The target was very short patch repair endonuclease.

Target sequence: MAAQEHVKKTGKPRKSAKKEKYERGTRSYIMSHIRGKDTSIEMMVRSFLFSKGLRFRKNDKRYPGHPDVVLPKYRTMVFVNGCFWHMHENCPKATRVPKSNVEFWSAKLLRNHERDVRQHAELETMGWKVIVVWECELAKKVREERLERLYHEIVGTQPA

Starting binder sequence: NEKKYLARIFQEFGDDLFDIADNSEEDPEAAKEEFEETAKFLKDLIEETGIEDYLKAMYGDIYDEFFDELDNIRDEFDEKLSQ

Folding the sequences together gives this model.
């Protein structure tokens, strides 16, 4: 028994693809198909948390910053951040600025960073604990340790 | 691994560009400026990394539909700003 998202409109899928939740030609349709193929780090985090028995909402756009994971039982929000897009400090992946229009890139990424800081502070003022998991922390060599630490950060216990 | 990293960045651009368009009512001129700046960053990234064929293979028709929607958004901005 596989849970399927509601289909709005389109021909029936012939394979194990999920049913269409959005009407073809809309922004939501486009992004749902992009996220379904490119968001392995968010799915990795969510799959891990599910395997630990945690309940959560995903991709909740009602909150500042559109957190990737919301765990109401623990008053906790988790953001899974790409290192380049969110300017992860001292990270090799965060320094891949295209050579053209460096000033615009720097300004854009700085605005993203400042927006992150503001939105996370707003969530904390609302009483939420905010945890960021960086893309580089999910690299194969360090992934297991980071995910176990994430679990303990959420439930409020220290890792062994 | 580099290709997965760049596909992640492509997703980030898509979310951002559509959010700019969806939240443009208060200041369409500022939103258009940010949209065009962000769309240029995406074009520069694809060109400099050479990942277009990889993205087309991964997304199929969705790749072209995405960029067609960026053009539709530009038309929306032009309409709003022409009064």
């Amino acid at each position: 028994m596989a849970a399927q998202e509601h289909v709005k409109k389109t021909g029936k899928p012939r394979k194990s693809a999920k049913k269409e939740k959005y009407e073809r030609g809309t922004r939501s349709y486009i992004m749902s198909h992009i996220r379904g193929k490119d968001t392995s780090i968010e799915m990795m985090v969510r799959s891990f948390l599910f395997s630990k028995g945690l309940r959560f909402r995903k991709n909740d756009k009602r909150y500042p910053g559109h957190p990737d994971v919301v765990l109401p039982k623990y008053r906790t929000m988790v953001f899974v951040n790409g290192c380049f897009w969110h300017m992860h400090e001292n990270c090799p992946k965060a320094t891949r600025v295209p050579k053209s229009n460096v000033e615009f890139w720097s300004a854009k990424l700085l605005r993203n960073h400042e927006r992150d800081v503001r939105q996370h502070a707003e969530l904390e003022t609302m009483g939420w604990k905010v945890i960021v998991v960086w893309e580089c922390e999910l690299a194969k060599k360090v992934r297991e340790e980071r995910l176990e630490r994430l679990y303990h950060e959420i439930v409020g216990t220290q890792p062994a | 691994n580099e290709k997965k990293y760049l596909a992640r960045i492509f997703q980030e651009f898509g979310d951002d560009l559509f959010d700019i368009a969806d939240n443009s009512e208060e200041d369409p001129e500022a939103a258009k400026e940010e949209f065009e700046e962000t769309a240029k960053f995406l074009k520069d990234l694809i060109e400099e990394t050479g990942i277009e064929d990889y993205l087309k293979a991964m997304y199929g028709d969705i790749y072209d539909e995405f960029f067609d929607e960026l053009d539709n958004i530009r038309d929306e901005f032009d309409e709003k700003l022409s009064q």

All structures and effects on binding described here were computed, and are best read as plausible predictions rather than measurements.

## Candidate 1: A7K+F66L

The predicted effect of A7K+F66L on binding was neutral. The binder's Lys7 reached target Asp38, where alanine had made no lasting contact, and Leu66 lay against target Ile30 as phenylalanine had. A smaller hydrophobic side chain apparently sufficed for that contact. The starting design remained the incumbent, the best so far and the basis for the next candidate.

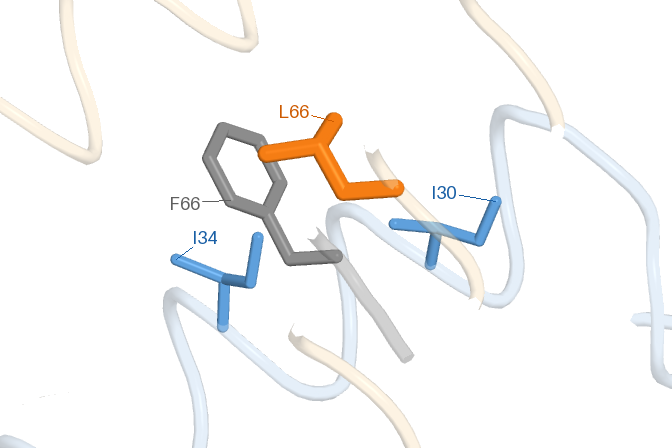
F66L beside target Ile30 and Ile34, with the old side chain in gray, the new one in orange and target residues in blue. The close-ups each come from a single predicted structure, whose polar contacts are dashed; the description keeps to bonds found in a majority of the models.

## Candidate 2: F10M+F13Y+L45I

Judged against the incumbent, F10M+F13Y+L45I diminished predicted binding. Binder Met10 kept the contact with target Ile34, and Ile45 settled against target Trp105. Binder Phe13 had touched target Trp85 and Trp105, whereas Tyr13 traded Trp105 for Lys108. Its hydroxyl may have suited this aromatic patch poorly, although no substitution was tested alone.

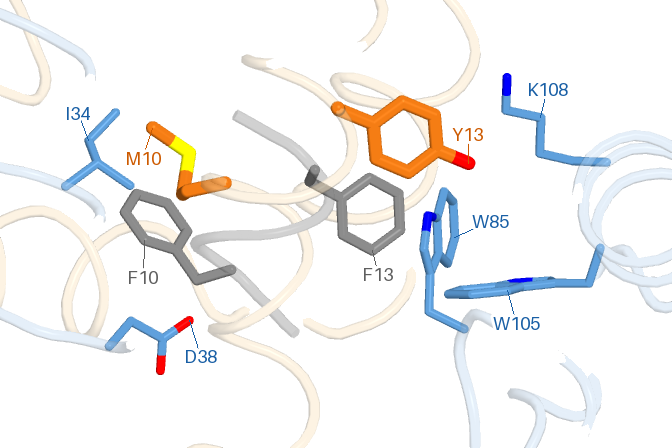
F13Y and F10M with target Ile34, Trp85, Trp105 and Lys108.

## Candidate 3: F13Q

Binding after F13Q was predicted to be far worse than the incumbent's. The binder could no longer be placed reliably on the target. Glutamine is polar and lacks a broad ring face, so this single substitution suggested that the packing of Phe13 against target Trp85 and Trp105 anchored the complex.

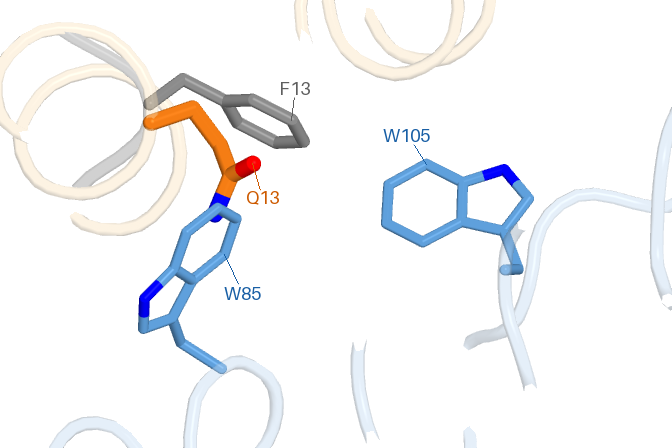
F13Q laid onto the incumbent's pose, with target Trp85 and Trp105.

## Candidate 4: I20E+D22E

With I20E+D22E, predicted binding held, and the incumbent stayed. Binder position 20 only grazed target Lys108 before and after. Glu22 lost the salt bridge that Asp22 had made to target Arg27, while binder Leu45 and Phe66 gained packing elsewhere. The bridge was either dispensable or compensated.

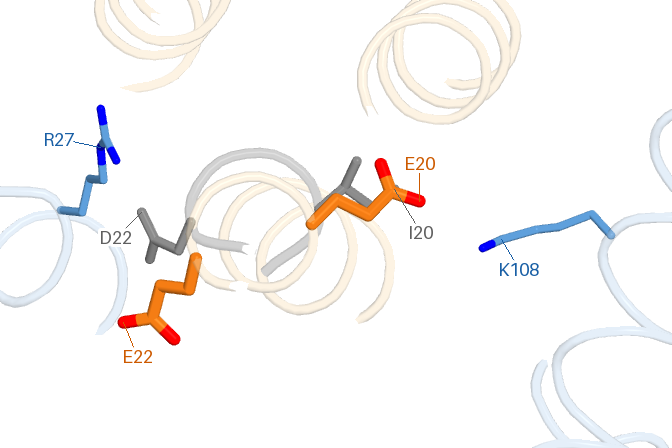
D22E and I20E with target Arg27 and Lys108.

## Candidate 5: F18W+E34Q+M58W

The computed effect of F18W+E34Q+M58W on binding was detrimental. Both new tryptophans made hydrogen bonds, Trp18 to the backbone of target Arg27 and Trp58 to target Asp38. Binder Gln34, however, gave up glutamate's salt bridges to target Lys108 and Arg115. Lost charge pairing or added bulk may have outweighed the new contacts.

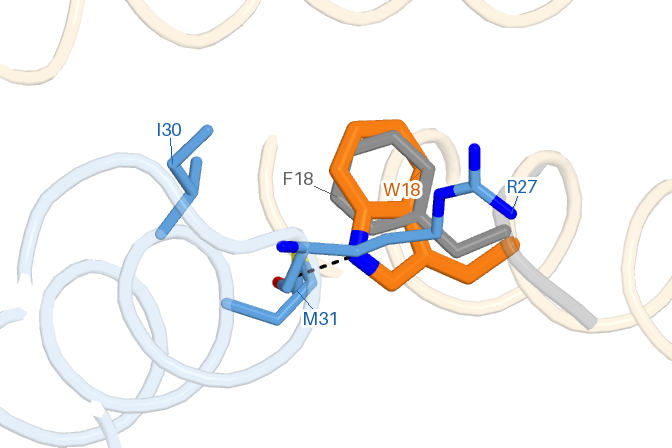
F18W with target Arg27, Ile30 and Met31.

## Candidate 6: A7Y

Relative to the incumbent, A7Y conferred weaker predicted binding. Neither alanine nor tyrosine at this site in the binder's first helix touched the target consistently. Contacts elsewhere were both gained and lost, and offered no clear explanation.

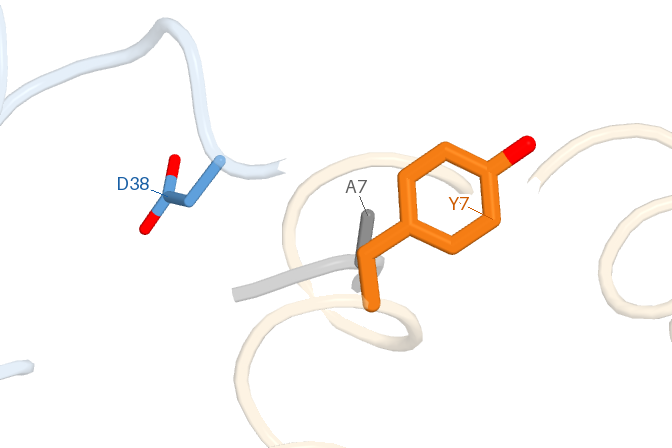
A7Y with target Asp38.

## Candidate 7: D19Q

Modelled binding after D19Q was on par with that of the incumbent, which was retained. Binder Asp19 had only brushed target His66, and the longer glutamine rested against it. The closer contact seemed to add little.

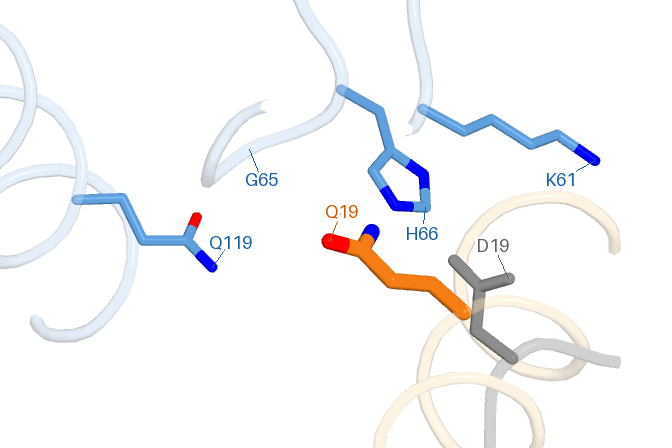
D19Q with target Lys61, Gly65, His66 and Gln119.

## Candidate 8: T38F+E69N

With T38F+E69N, predicted binding worsened sharply, and no reliable arrangement of the complex emerged. Binder Thr38 had hydrogen-bonded to target Lys108, while Glu69 had paired with target Arg27 and lain against target Ile30. A bulky ring in the second helix, a missing charge in the fourth, or both could have been responsible.

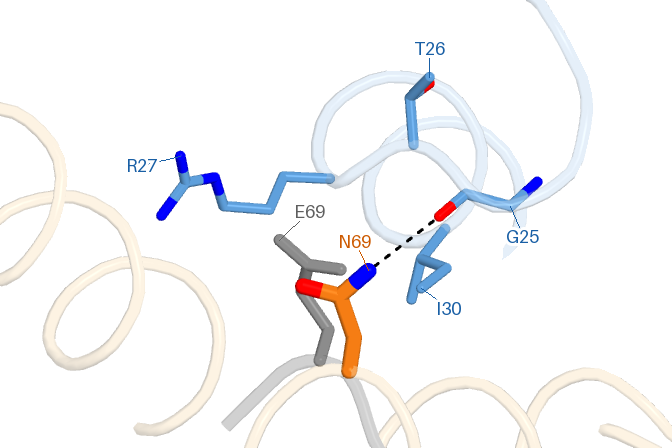
E69N with target Gly25, Thr26, Arg27 and Ile30.

## Candidate 9: E76A

The effect of E76A on binding was predicted to be neutral, leaving the incumbent in place. Alanine removed a salt bridge to target Arg27. Binder Asp22 and Glu69 also paired with that arginine, which probably made Glu76 redundant.

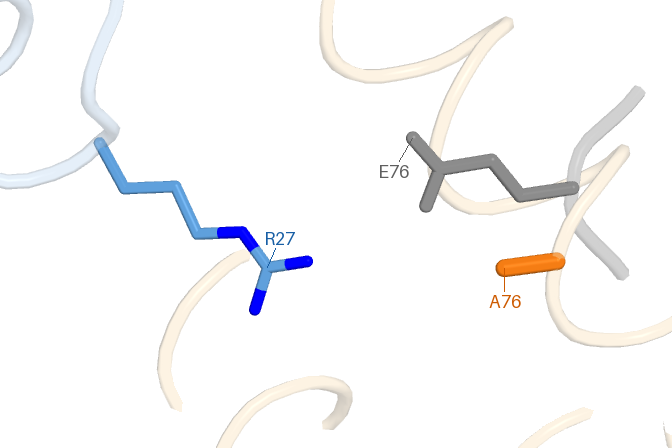
E76A with target Arg27.

## Candidate 10: E37L+F41V

Judged against the incumbent, E37L+F41V improved predicted binding, and both substitutions were carried forward. Binder Leu37 kept glutamate's packing against target Phe104 without its salt bridge to target Arg111. Where binder Phe41 had rested only on Phe104, the smaller Val41 met target Asn101, Phe104 and Trp105. Binder Phe13 also reached Phe104. Together, the aliphatic side chains may have let the second helix fit this aromatic surface more closely.

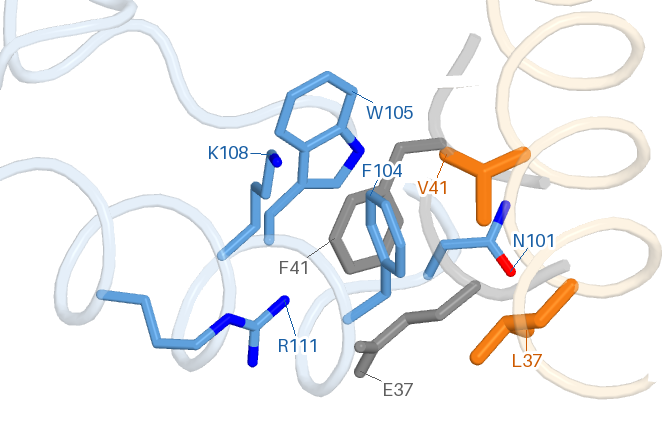
F41V and E37L with target Asn101, Phe104, Trp105 and Arg111.

## Candidate 11: E2D+R8E+K40L

Binding after E2D+R8E+K40L was expected to match the new incumbent's, and the set was not adopted. The shorter binder Asp2 lost the salt bridge to target Arg96, and position 8 made only glancing contact with either charge. Binder Leu40 exchanged lysine's hydrogen bond to target Asn101 for packing against Phe104. Gains and losses may have cancelled.

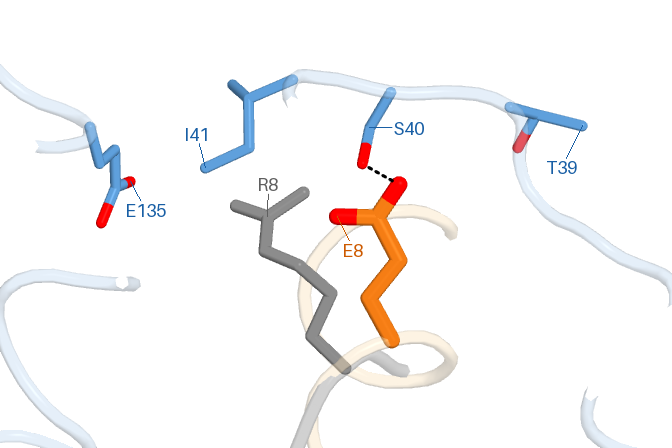
R8E with target Thr39, Ser40, Ile41 and Glu135.

## Candidate 12: D16Q+I62L

With D16Q+I62L, computed binding fell steeply. Binder Gln16 touched target Trp85 but replaced the salt bridge to target Lys108 with a hydrogen bond. Binder Leu62 kept target His33 and Ile34 while losing Tyr29. Several contacts acquired with candidate 10 also disappeared. Either the charge at 16 or the side-chain branching at 62 could have mattered.

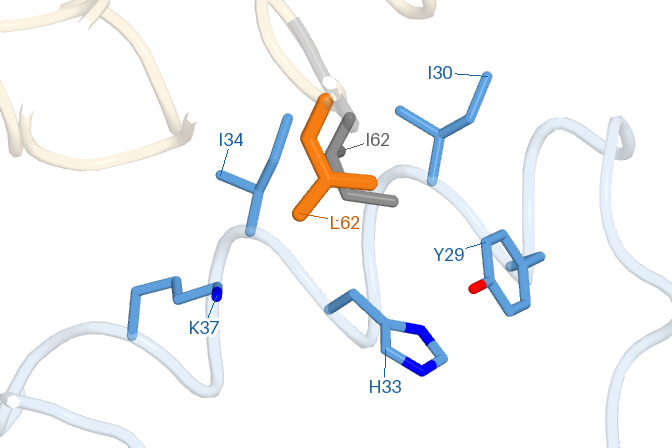
I62L with target Tyr29, His33 and Ile34.

## Candidate 13: Q11M

The predicted effect of Q11M on binding was favorable, and this candidate became the incumbent. Binder Gln11 had lain against target Ile34, whereas methionine spanned Ile34, Arg35 and Asp38. Binder Met58 and Tyr59 also engaged Asp38. A flexible, nonpolar chain probably suited a surface formed by isoleucine and the carbon portions of charged residues.

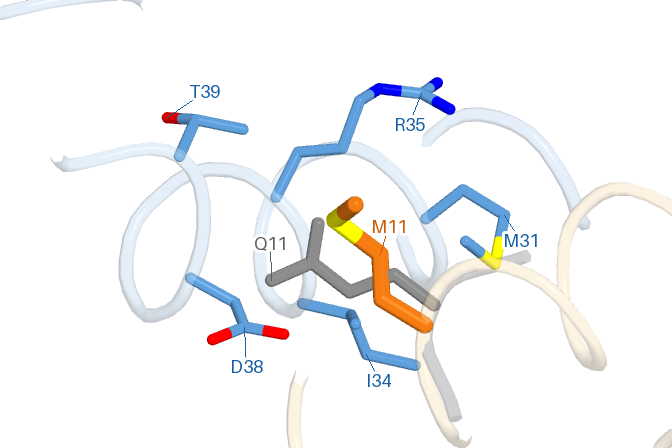
Q11M with target Ile34, Arg35 and Asp38.

## Candidate 14: D15E+D16E+K40E

Compared with the incumbent, D15E+D16E+K40E conferred stronger predicted binding, and all three were kept. Binder Glu15 and Glu16 preserved the salt bridges to target Arg35 and Lys108, respectively, and added packing against target Met31 and Lys108. Binder Glu40 hydrogen-bonded to target Asn101, which lysine had scarcely touched in the preceding incumbent. The extra methylene at 15 and 16 plausibly allowed packing and charge pairing together, though the individual contributions were not separated.

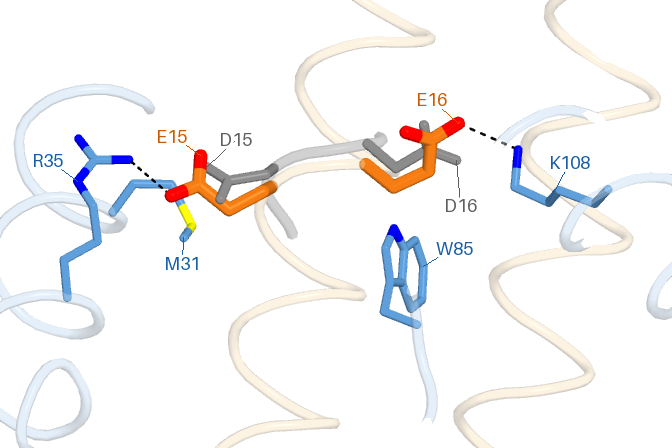
D16E and D15E with target Met31, Arg35, Trp85 and Lys108.

## Candidate 15: E2K+D22H

Binding after E2K+D22H was predicted to be much worse than the incumbent's. The binder lost the salt bridges from Glu2 to target Arg96 and from Asp22 to target Arg27. Each had been lost without evident cost in earlier candidates that kept an acid at the position. The cause may therefore have been losing both at once, or making the binder less negative opposite a basic surface.

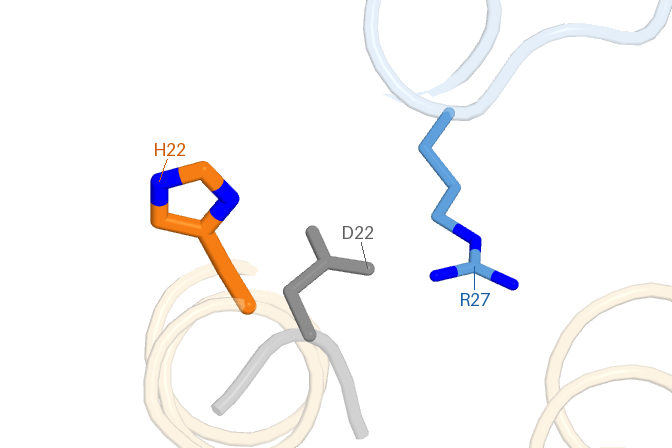
D22H with target Arg27.

## Candidate 16: L37A

With L37A, modelled binding worsened. Binder Ala37 still touched target Phe104, but a methyl group presumably covered less of the ring than leucine had.

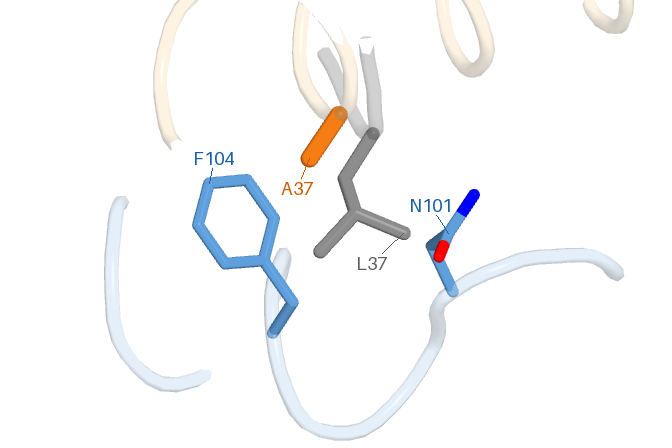
L37A with target Asn101 and Phe104.

## Candidate 17: T38M

The expected effect of T38M on binding was unfavorable. Binder Thr38 had lightly touched target Phe104, Trp105 and Lys108. Methionine pressed against Phe104, but binder Glu34 lost its contacts with Phe104 and Lys108, and binder Glu40 lost its hydrogen bond to target Asn101. Despite gains elsewhere, the larger side chain may have crowded its neighbors.

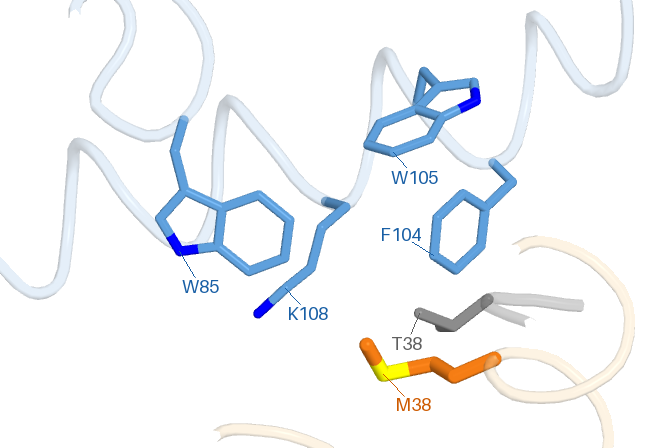
T38M with target Trp85, Phe104, Trp105 and Lys108.

## Candidate 18: T49I+E76P

Judged against the incumbent, T49I+E76P greatly diminished predicted binding. Binder Ile49 lay against target Arg96, which threonine had only skimmed, and Pro76 lost the salt bridge to target Arg27. Since alanine had been tolerated at 76, that loss was an unlikely explanation. Proline may have distorted the fourth helix, although Ile49 could not be ruled out.

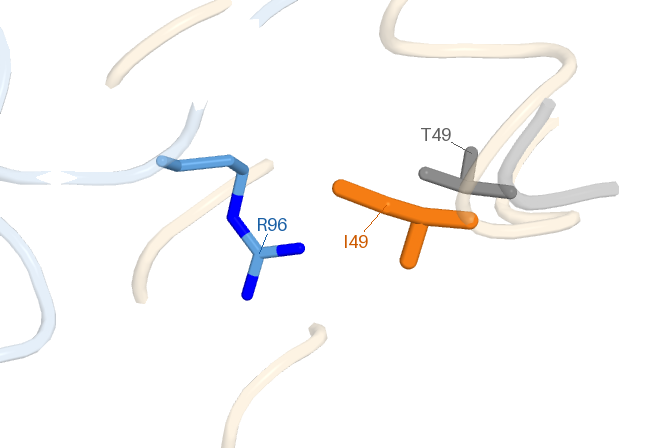
T49I with target Arg96.

## The resulting design

Candidate 14 was the best overall. It carried Q11M+D15E+D16E+E37L+K40E+F41V and was predicted to bind far better than the starting design, with a confidently modelled interface.

Final binder sequence: NEKKYLARIFMEFGEELFDIADNSEEDPEAAKEEFELTAEVLKDLIEETGIEDYLKAMYGDIYDEFFDELDNIRDEFDEKLSQ

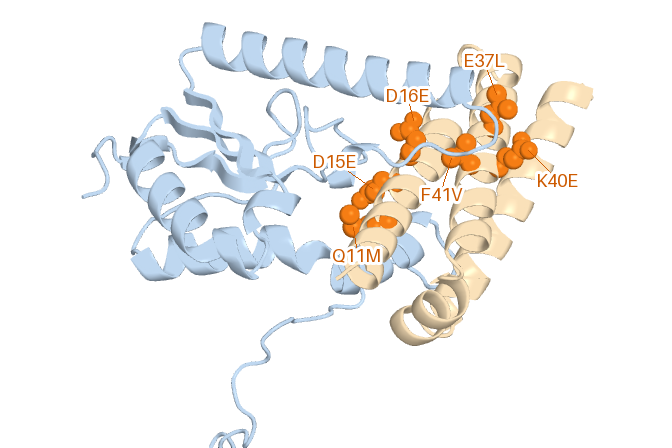
The final complex, with the target in pale blue, the binder in pale orange and side chains that differ from the start as orange spheres.

The predictions favored a binder that fitted nonpolar side chains to two target surfaces. On the aromatic surface of Phe84, Trp85, Phe104 and Trp105, they favored phenylalanine at binder position 13 and leucine rather than alanine at 37, accompanied by a compact valine at 41 and a small threonine at 38. Along the target stretch from Arg27 to Asp38, they favored methionine at binder position 11, with Phe18 and Ile62 retained for further packing.

Around these surfaces, the predictions favored acidic binder residues facing the target's basic ones: Glu15 opposite Arg35, Glu16 and Glu34 opposite Lys108, Glu2 opposite Arg96, and Asp22 and Glu69 opposite Arg27. Some salt bridges were expendable, but candidates that removed the acid at 2, 16, 22, 34 or 69 all fared worse, always in combination with other substitutions. The predictions argued against a polar side chain at binder position 13, bulk at 38, tyrosine at 7 and, less certainly, proline in the fourth helix.